# A nanobody against a PqqD family protein

How do you grip a surface that is oily in one place and charged right beside it? That is the problem posed by this site on a PqqD family protein from Paenibacillus. Its helices offer hydrophobic side chains mixed with polar ones, while the neighbouring strands and loops offer backbone groups and carboxylates. Every change in binding we discuss is a prediction from computed structures, and nothing has been measured.

Here is the target: MMYKLNARDFGWNKIDEDFVVFTMTDEKYHVFNETAKDLFEFIHVHEGCSIDDINNYFKQNYEIENQEQLSQDIKILLEQMQQIGMLYEIS

And here is the starting nanobody: QVQLVESGGGSVQAGGSLRLSCAASGSTTRLYNYGWFRQAPGKEREGVAALQSIASIRYYADSVKGRFTVSLDNAKNTVYLQMNSLKPEDTALYYCAADTNPLVNAFYPSTMEYWGQGTQVTVSA

Folding the sequences together gives this model.
């Protein structure tokens, strides 16, 4: 399962220390938390990636005490990014 | 629909401690963010502490780091703010807030969907 960004449907900018995203689908500004920012940047840099690629990245870059909970957290973030129109899923 | 009710405010001498509670009720299963905010007279509302259930991240204002601790009891749907070594400048109306968007930084008041009525904390010299 692959995730790709809907690059035409949102914009982003770093303002001071904040990572700000504007989504066209709901016309809202979002100040992303660090985890959402890291996930976005990973998908952006790799021009799309699988759920396994994302899970492996987070295992290497976060202190993980519960691997199952991390995978569930990542899935929640991806679903919300999809809900606000930032990415789409390719099977 | 979510309701938040704060309790635990009061008056204390400098150096003292208080524990604020915020009980959440209603449709609470998708609350991913909790925040404590405060507003002193003549000042803008500011973030004090936030807890994001995604990756279990906690944030604190620089002025309260090492003195305040935010925590969540999932069984009771209650978020706490333990305030130690209180100073007169901590005097303010303290608000609990919650939100359902797992992507956002819970430290900013503009991102929060649900708010409590506030509880007063007064710290005397």
């Amino acid at each position: 399962m692959m995730y790709k960004l809907n690059a035409r449907d949102f914009g982003w900018n770093k303002i001071d220390e904040d990572f700000v995203v504007f989504t066209m689908t709901d016309e809202k500004y979002h100040v992303f938390n660090e985890t959402a920012k890291d996930l976005f940047e990973f998908i952006h840099v790799h021009e799309g990636c699988s759920i396994d690629d994302i899970n492996n990245y987070f295992k290497q870059n976060y202190e993980i005490e519960n691997q199952e909970q991390l995978s569930q957290d990542i899935k929640i973030l991806l679903e919300q990014m999809q809900q606000i129109g930032m990415l789409y899923e390719i099977s | 629909q979510v309701q938040l009710v704060e309790s635990g405010g009061g008056s204390v001498q400098a150096g003292g401690s208080l524990r604020l509670s915020c009980a959440a009720s209603g449709s609470t299963t998708r609350l991913y963010n909790y925040g404590w905010f405060r507003q002193a007279p003549g000042k803008e509302r500011e973030g004090v502490a936030a807890l994001q259930s995604i990756a279990s991240i906690r944030y604190y204002a620089d002025s309260v780091k090492g003195r305040f601790t935010v925590s969540l009891d999932n069984a009771k749907n209650t978020v706490y703010l333990q305030m130690n070594s209180l100073k007169p400048e901590d005097t303010a109306l303290y608000y609990c807030a919650a939100d359902t968007n797992p992507l956002v930084n819970a430290f900013y008041p503009s991102t929060m969907e649900y708010w409590g009525q506030g509880t007063q904390v007064t710290v005397s010299a």

Numbering runs sequentially along each chain, with no antibody scheme. At the start, the nanobody's CDR2 lies against the target's helices, and its CDR3 reaches from those helices to the strands. Every mutation is in the nanobody, and each mutant is compared with the parent, meaning the best design so far.

## Arg30 to Ser

According to the prediction, this mutant binds no differently from the parent, so we keep arginine. Arg30, in CDR1, only grazes the target's Gln80, and serine makes no lasting contact. There seems to be little here to lose.

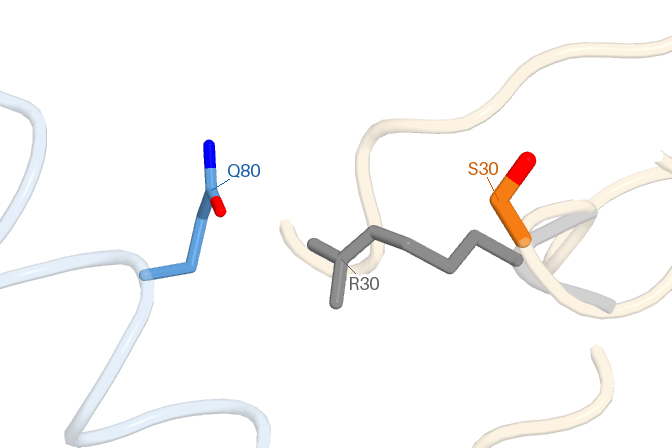
Arg30 to Ser near the target's Gln80, with the old side chain gray, the new one orange and target residues blue. Here and below, any dashes link polar atoms that lie close in one sampled model; the text follows the consensus of the predictions, so the two can differ.

## Ile54 to Trp

With tryptophan here, the nanobody ends up binding far worse in the model. Ile54, in CDR2, nestles against the target's Thr35, Asp73, Ile76 and Leu77, whereas the mutant finds no reliable pose. The indole ring is probably too large for that space.

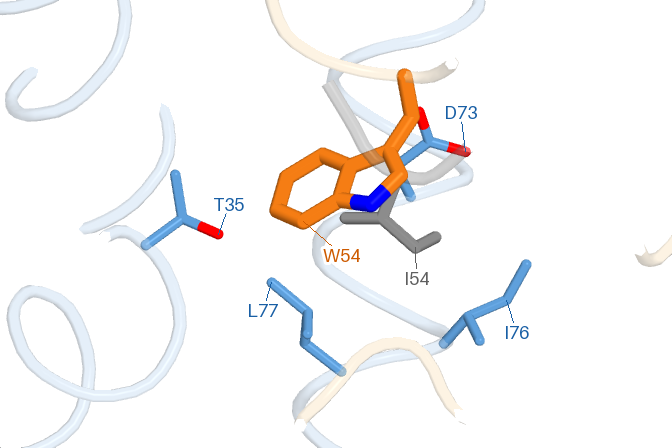
Ile54 to Trp, with the target's Thr35, Asp73, Ile76 and Leu77.

## Ala55 to Leu

Predicted binding improves, and this mutant becomes the parent. Ala55, in CDR2, offers only a backbone hydrogen bond to the target's Asp73. Leucine keeps it and adds packing against Thr35, Phe58, Tyr62 and Asp73, apparently filling space that a methyl group cannot reach. Nearby, the nanobody's Gln52 gains a hydrogen bond to Thr35, and its Ile57 meets Tyr62.

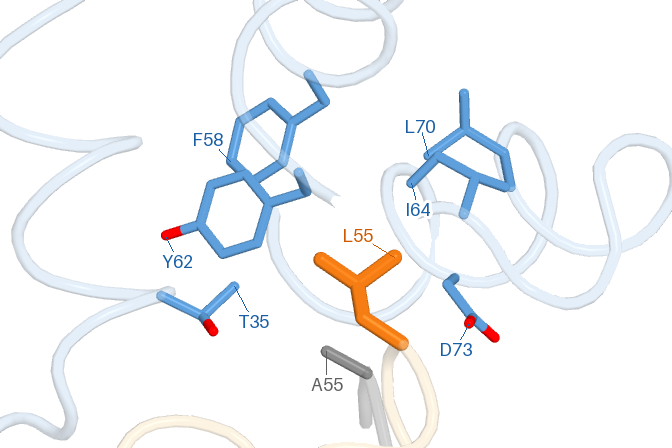
Ala55 to Leu, with the target's Thr35, Phe58, Tyr62 and Asp73.

## Ile54 to His and Pro102 to Asn

The prediction has this double mutant binding far worse than the parent, with no trustworthy pose. Ile54 and CDR3's Pro102 both lean on the target's Ile76, and Pro102 also touches Gln80 and hydrogen-bonds through its backbone to Asn33. Polar replacements plausibly suit this hydrophobic surface poorly, but we cannot divide the blame.

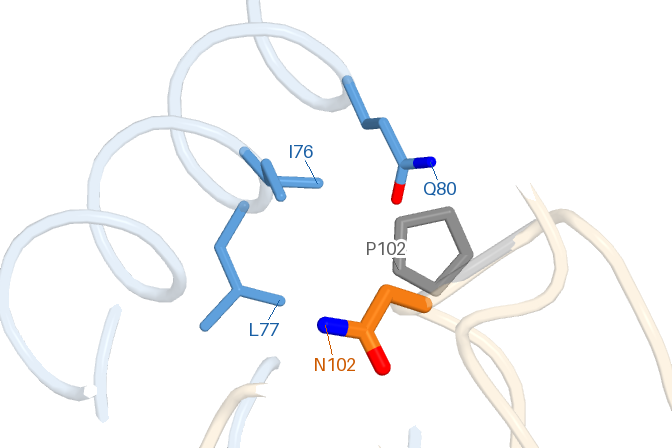
Pro102 to Asn, with the target's Ile76, Leu77 and Gln80.

## Tyr32 to Thr and Asn101 to His

As for this pair, the nanobody is expected to bind much more weakly. Tyr32, in CDR1, rests on the target's Ile76, and Asn101, in CDR3, brushes His30 and Gln80. Neither replacement holds a steady contact. Losing the aromatic cover on Ile76 may matter, though either mutation could be responsible.

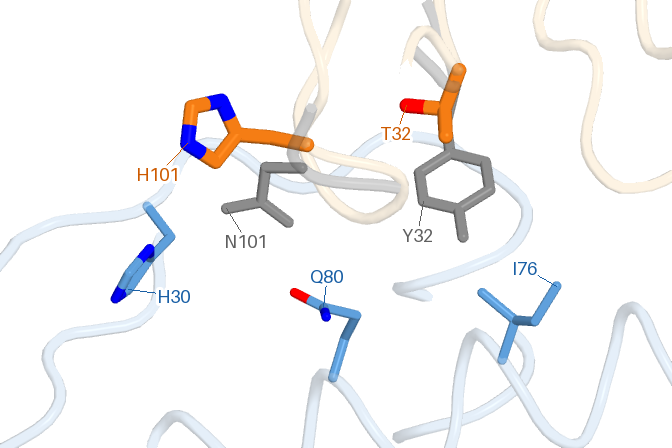
Tyr32 to Thr and Asn101 to His, with the target's His30, Ile76 and Gln80.

## Tyr108 to Arg

Modelled binding remains comparable, and the parent stays. Tyr108, in CDR3, hydrogen-bonds to the target's Asp18 and lies against Asp18 and Val31. Arginine exchanges these contacts for a salt bridge to Asp18, which looks like an even trade.

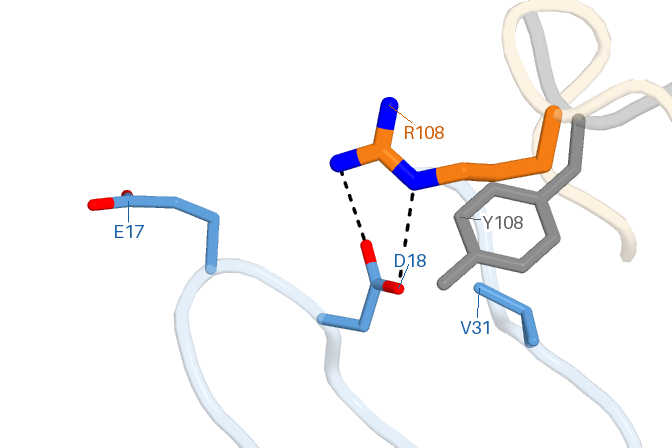
Tyr108 to Arg, with the target's Glu17, Asp18 and Val31.

## Asn101 to Tyr

By the prediction, this mutant binds far worse than the parent. Asparagine lightly touches the target's His30 and Gln80, and tyrosine just skims Gln80. Such faint contacts do not explain the loss. Perhaps a ring here disturbs the shape of CDR3.

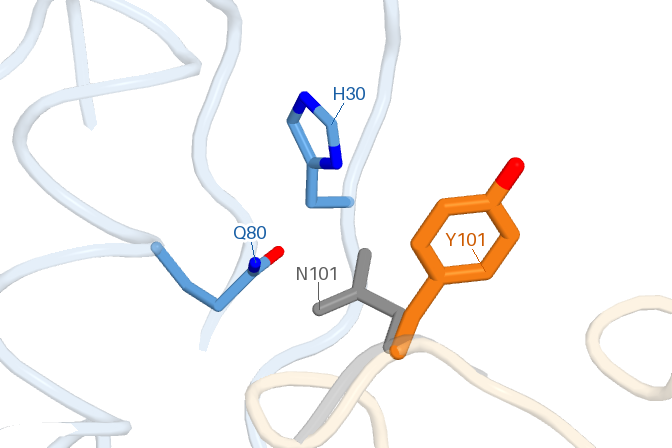
Asn101 to Tyr, with the target's His30 and Gln80.

## Leu55 to Lys

With lysine, the nanobody ends up with far poorer predicted binding. Lysine still lies along the target's Thr35, Phe58 and Tyr62, and it adds a salt bridge to Asp38 and a hydrogen bond to Tyr62. But it loses hold of Asp73, which the nanobody's Arg30 and Tyr32 now engage, while Ile54 leaves the target's Ile76. The new polar bonds apparently cannot pay for the disturbed packing.

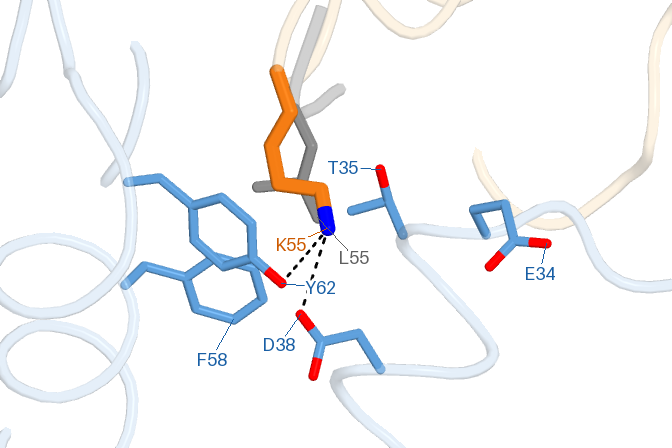
Leu55 to Lys, with the old binder laid onto the new pose beside the target's Thr35, Asp38, Phe58 and Tyr62.

## Leu55 to Phe and Leu103 to Thr

Computed binding deteriorates. Phenylalanine keeps the contacts of Leu55 and extends to the target's Ile64, Leu70 and Ile74. In CDR3, Leu103 sits among the target's Phe32, Ala36, Leu77, Gln80 and Met81, and the shorter threonine loses Leu77 and Met81 while adding a backbone hydrogen bond to Asn33. The cost could come from that lost packing, from crowding at 55, or from both.

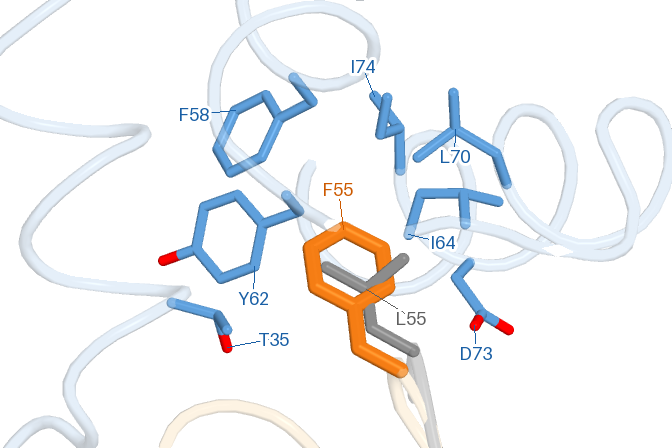
Leu55 to Phe, with the target's Phe58, Tyr62, Ile64, Leu70 and Ile74.

## Leu103 to Pro

The model predicts far weaker binding than the parent's and cannot place this mutant with confidence. Besides its hydrophobic packing, Leu103 makes a backbone-to-backbone hydrogen bond with the target's Asn33. Proline has no amide hydrogen, less reach and a constrained backbone, so it may spoil both interactions.

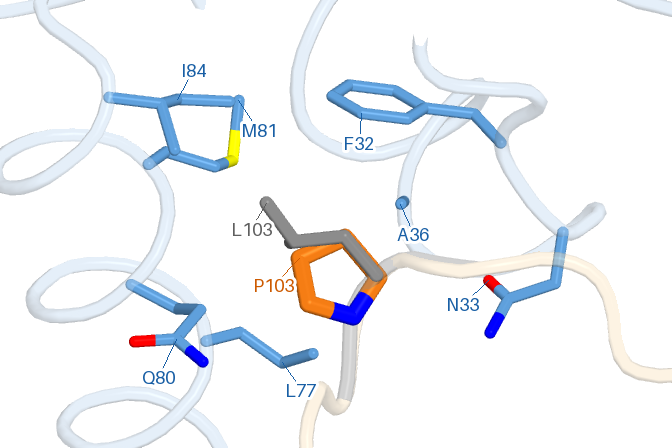
Leu103 to Pro, with the target's Phe32, Asn33, Ala36, Leu77 and Met81.

## Gln52 to Pro

As for proline in CDR2, the nanobody comes out binding far worse in the calculation. Gln52 hydrogen-bonds to the target's Asn33 and Thr35, while proline hardly reaches Asn33. The nanobody's Leu55 also slips off the target's Tyr62, which suggests a distorted loop, and new contacts with Glu34 and Gln80 do not compensate.

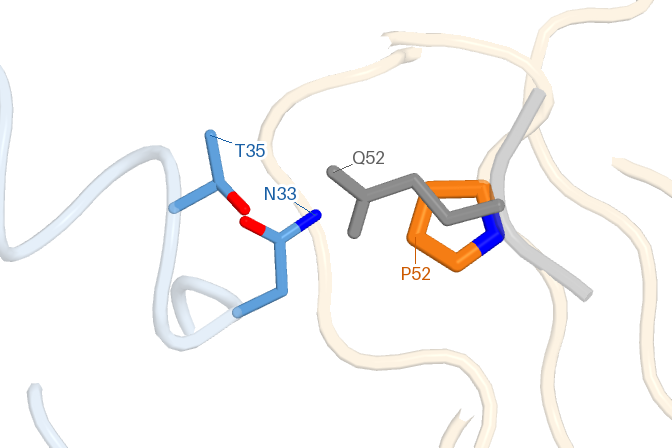
Gln52 to Pro, with the target's Asn33 and Thr35.

## Leu103 to Asp

Predicted binding falls steeply, and no dependable pose emerges. Aspartate would put a charge where leucine meets the target's Phe32, Ala36, Leu77 and Met81. Stripping water from a carboxylate in such hydrophobic surroundings is probably too costly.

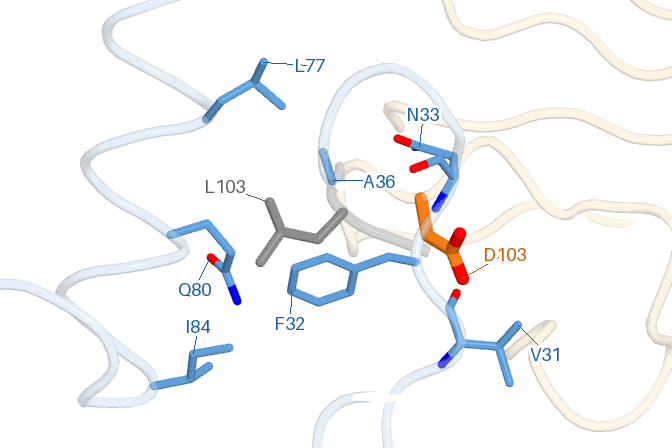
Leu103 to Asp, with the mutant laid onto the earlier design's pose beside the target's Phe32, Ala36, Leu77 and Ile84.

## Ile57 to Tyr and Val104 to Ile

According to the model, this mutant binds worse than the parent. In CDR2, Ile57 touches the target's Tyr62, whereas tyrosine lies against Glu34. In CDR3, isoleucine keeps the backbone hydrogen bond that Val104 makes to the target's Asn33. These modest shifts do not tell us which mutation does the harm.

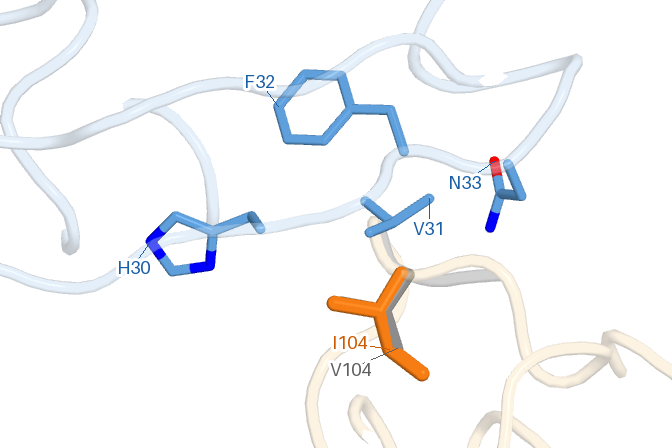
Val104 to Ile, with the target's His30, Val31, Phe32 and Asn33.

## Gln52 to Thr

With threonine, we end up with weaker predicted binding. The hydrogen bonds to the target's Asn33 and Thr35 disappear, and the nanobody's Leu55 no longer presses against Asp73. Threonine is polar too, but it seems to lack glutamine's reach.

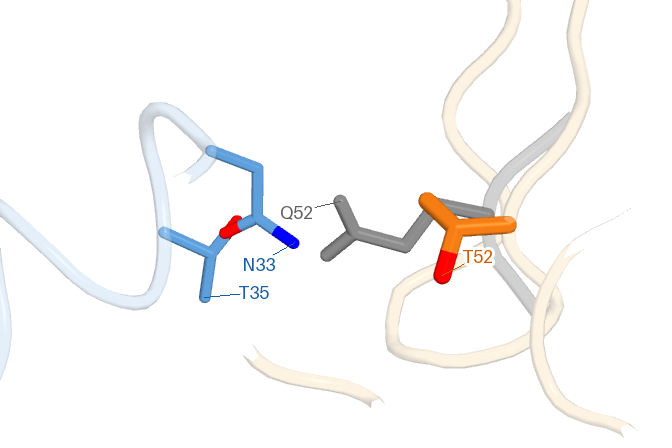
Gln52 to Thr, with the target's Asn33 and Thr35.

## Leu55 to Trp

Binding deteriorates sharply in the prediction. Tryptophan retains leucine's packing partners, adds the target's Leu70 and hydrogen-bonds to Asp73. However, the backbone bond to Asp73 is gone, and the nanobody's Ile57 leaves Tyr62. The large ring may be pushing CDR2 out of its seat.

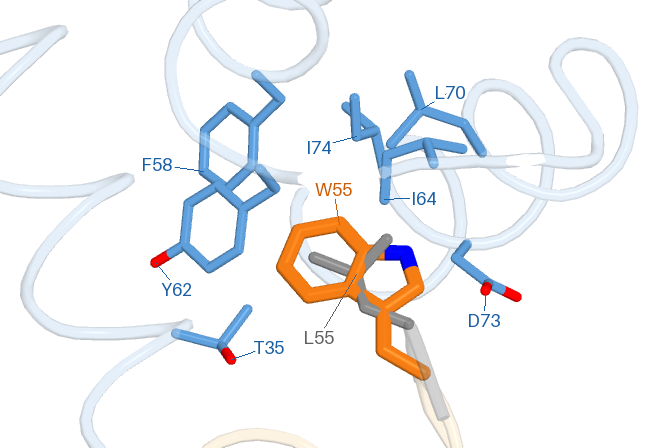
Leu55 to Trp, with the target's Thr35, Phe58, Tyr62, Leu70 and Asp73.

## Ser53 to Leu

The prediction has this mutant binding better, so it becomes the parent. Serine and leucine alike only graze the target's Asp73, and the nanobody's Ile57 loosens its contact with Tyr62. The contacts do not account for the gain, although leucine might steady CDR2 itself.

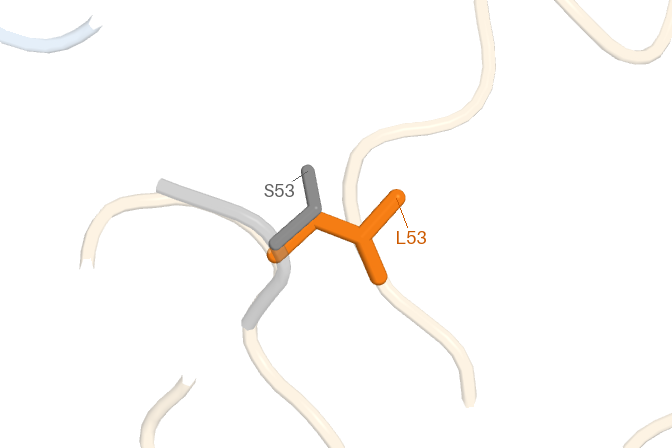
Ser53 to Leu, with no target residue close enough to be drawn.

## Ile57 to Arg

As for arginine at 57, the nanobody is computed to bind about as well as before, and we keep isoleucine. Ile57 now only skims the target's Thr35 and Tyr62. Arginine settles against Tyr62, but the nanobody's Gln52 loses its hydrogen bonds to Asn33 and Thr35, so the effects may cancel.

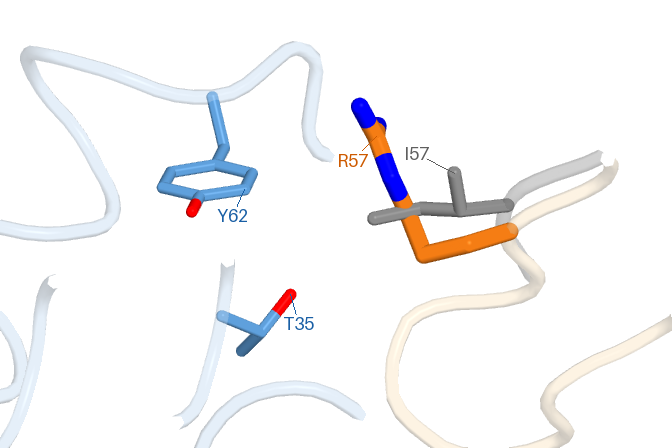
Ile57 to Arg, with the target's Thr35 and Tyr62.

## Val104 to Asp and Tyr108 to Arg

Modelled binding improves, and both mutations pass into the parent. Asp104 keeps valine's backbone hydrogen bond to the target's Asn33, while Arg108 gives up Val31 and replaces tyrosine's hydrogen bond to Asp18 with a salt bridge. The nanobody's Asn101 also settles against Gln80, and its Leu103 gains a backbone bond to Asn33. Arg108 alone made no difference in an earlier parent, which hints at Asp104 or the combination, but we never see aspartate by itself.

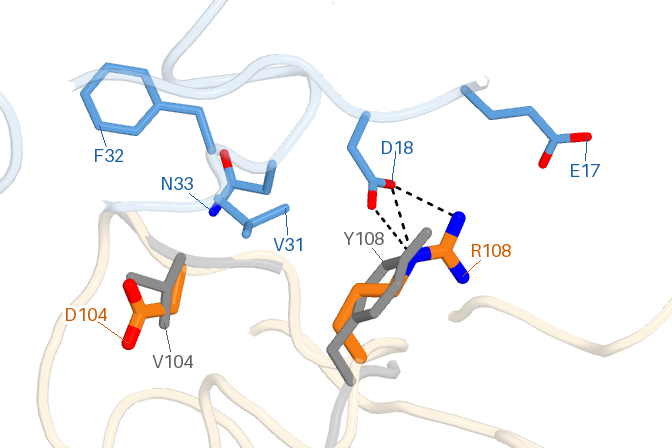
Val104 to Asp and Tyr108 to Arg, with the target's Asp18, Val31, Phe32 and Asn33.

## Asp104 to Trp

This mutant is predicted to bind far worse than the parent. Tryptophan preserves the backbone hydrogen bond to the target's Asn33 and adds contact with His30 and Phe32, but the nanobody's Asn101 comes away from Gln80. Its bulk may displace CDR3, and losing the charge could also contribute.

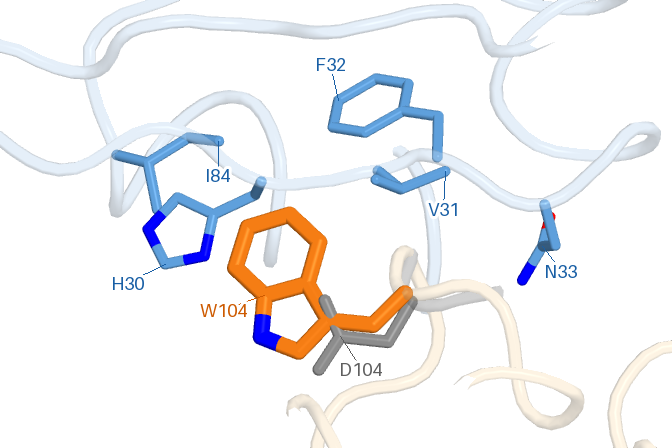
Asp104 to Trp, with the target's His30, Phe32 and Asn33.

## The resulting design

The best design carries Ala55 to Leu, Ser53 to Leu, Val104 to Asp and Tyr108 to Arg. It is predicted to bind far better than the starting nanobody, and its interface is modelled with confidence.

Here is its sequence: QVQLVESGGGSVQAGGSLRLSCAASGSTTRLYNYGWFRQAPGKEREGVAALQLILSIRYYADSVKGRFTVSLDNAKNTVYLQMNSLKPEDTALYYCAADTNPLDNAFRPSTMEYWGQGTQVTVSA

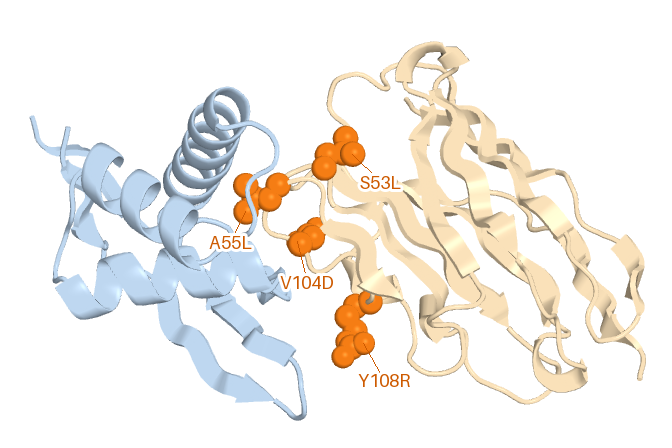
The whole final complex, with the target pale blue, the nanobody pale orange and the side chains that differ from the start as orange spheres.

## What this target wants

The predictions favor medium-sized aliphatic side chains against the target's helices. The nanobody's Ile54 covers Ile76 and Leu77, its Leu55 meets Phe58 and Tyr62, and its Leu103 lies against Phe32, Ala36 and Met81. The nanobody's Tyr32 and Pro102 also cover the target's Ile76, though neither is tested alone.

Around this core, the predictions favor keeping the backbone hydrogen bonds from nanobody positions 102 to 105 to the target's Asn33 and Val31, and from position 55 to Asp73. They prefer a long polar glutamine at 52, leucine at 53 for reasons that remain unclear, and Asp104 together with an Arg108 that pairs with the target's Asp18.

They argue against tryptophan at nanobody positions 54, 55 and 104, tyrosine at 101, proline at 52 and 103, lysine at 55 and aspartate at 103. On this surface, an extra contact or salt bridge seems worth having only if the core packing and backbone bonds stay in place.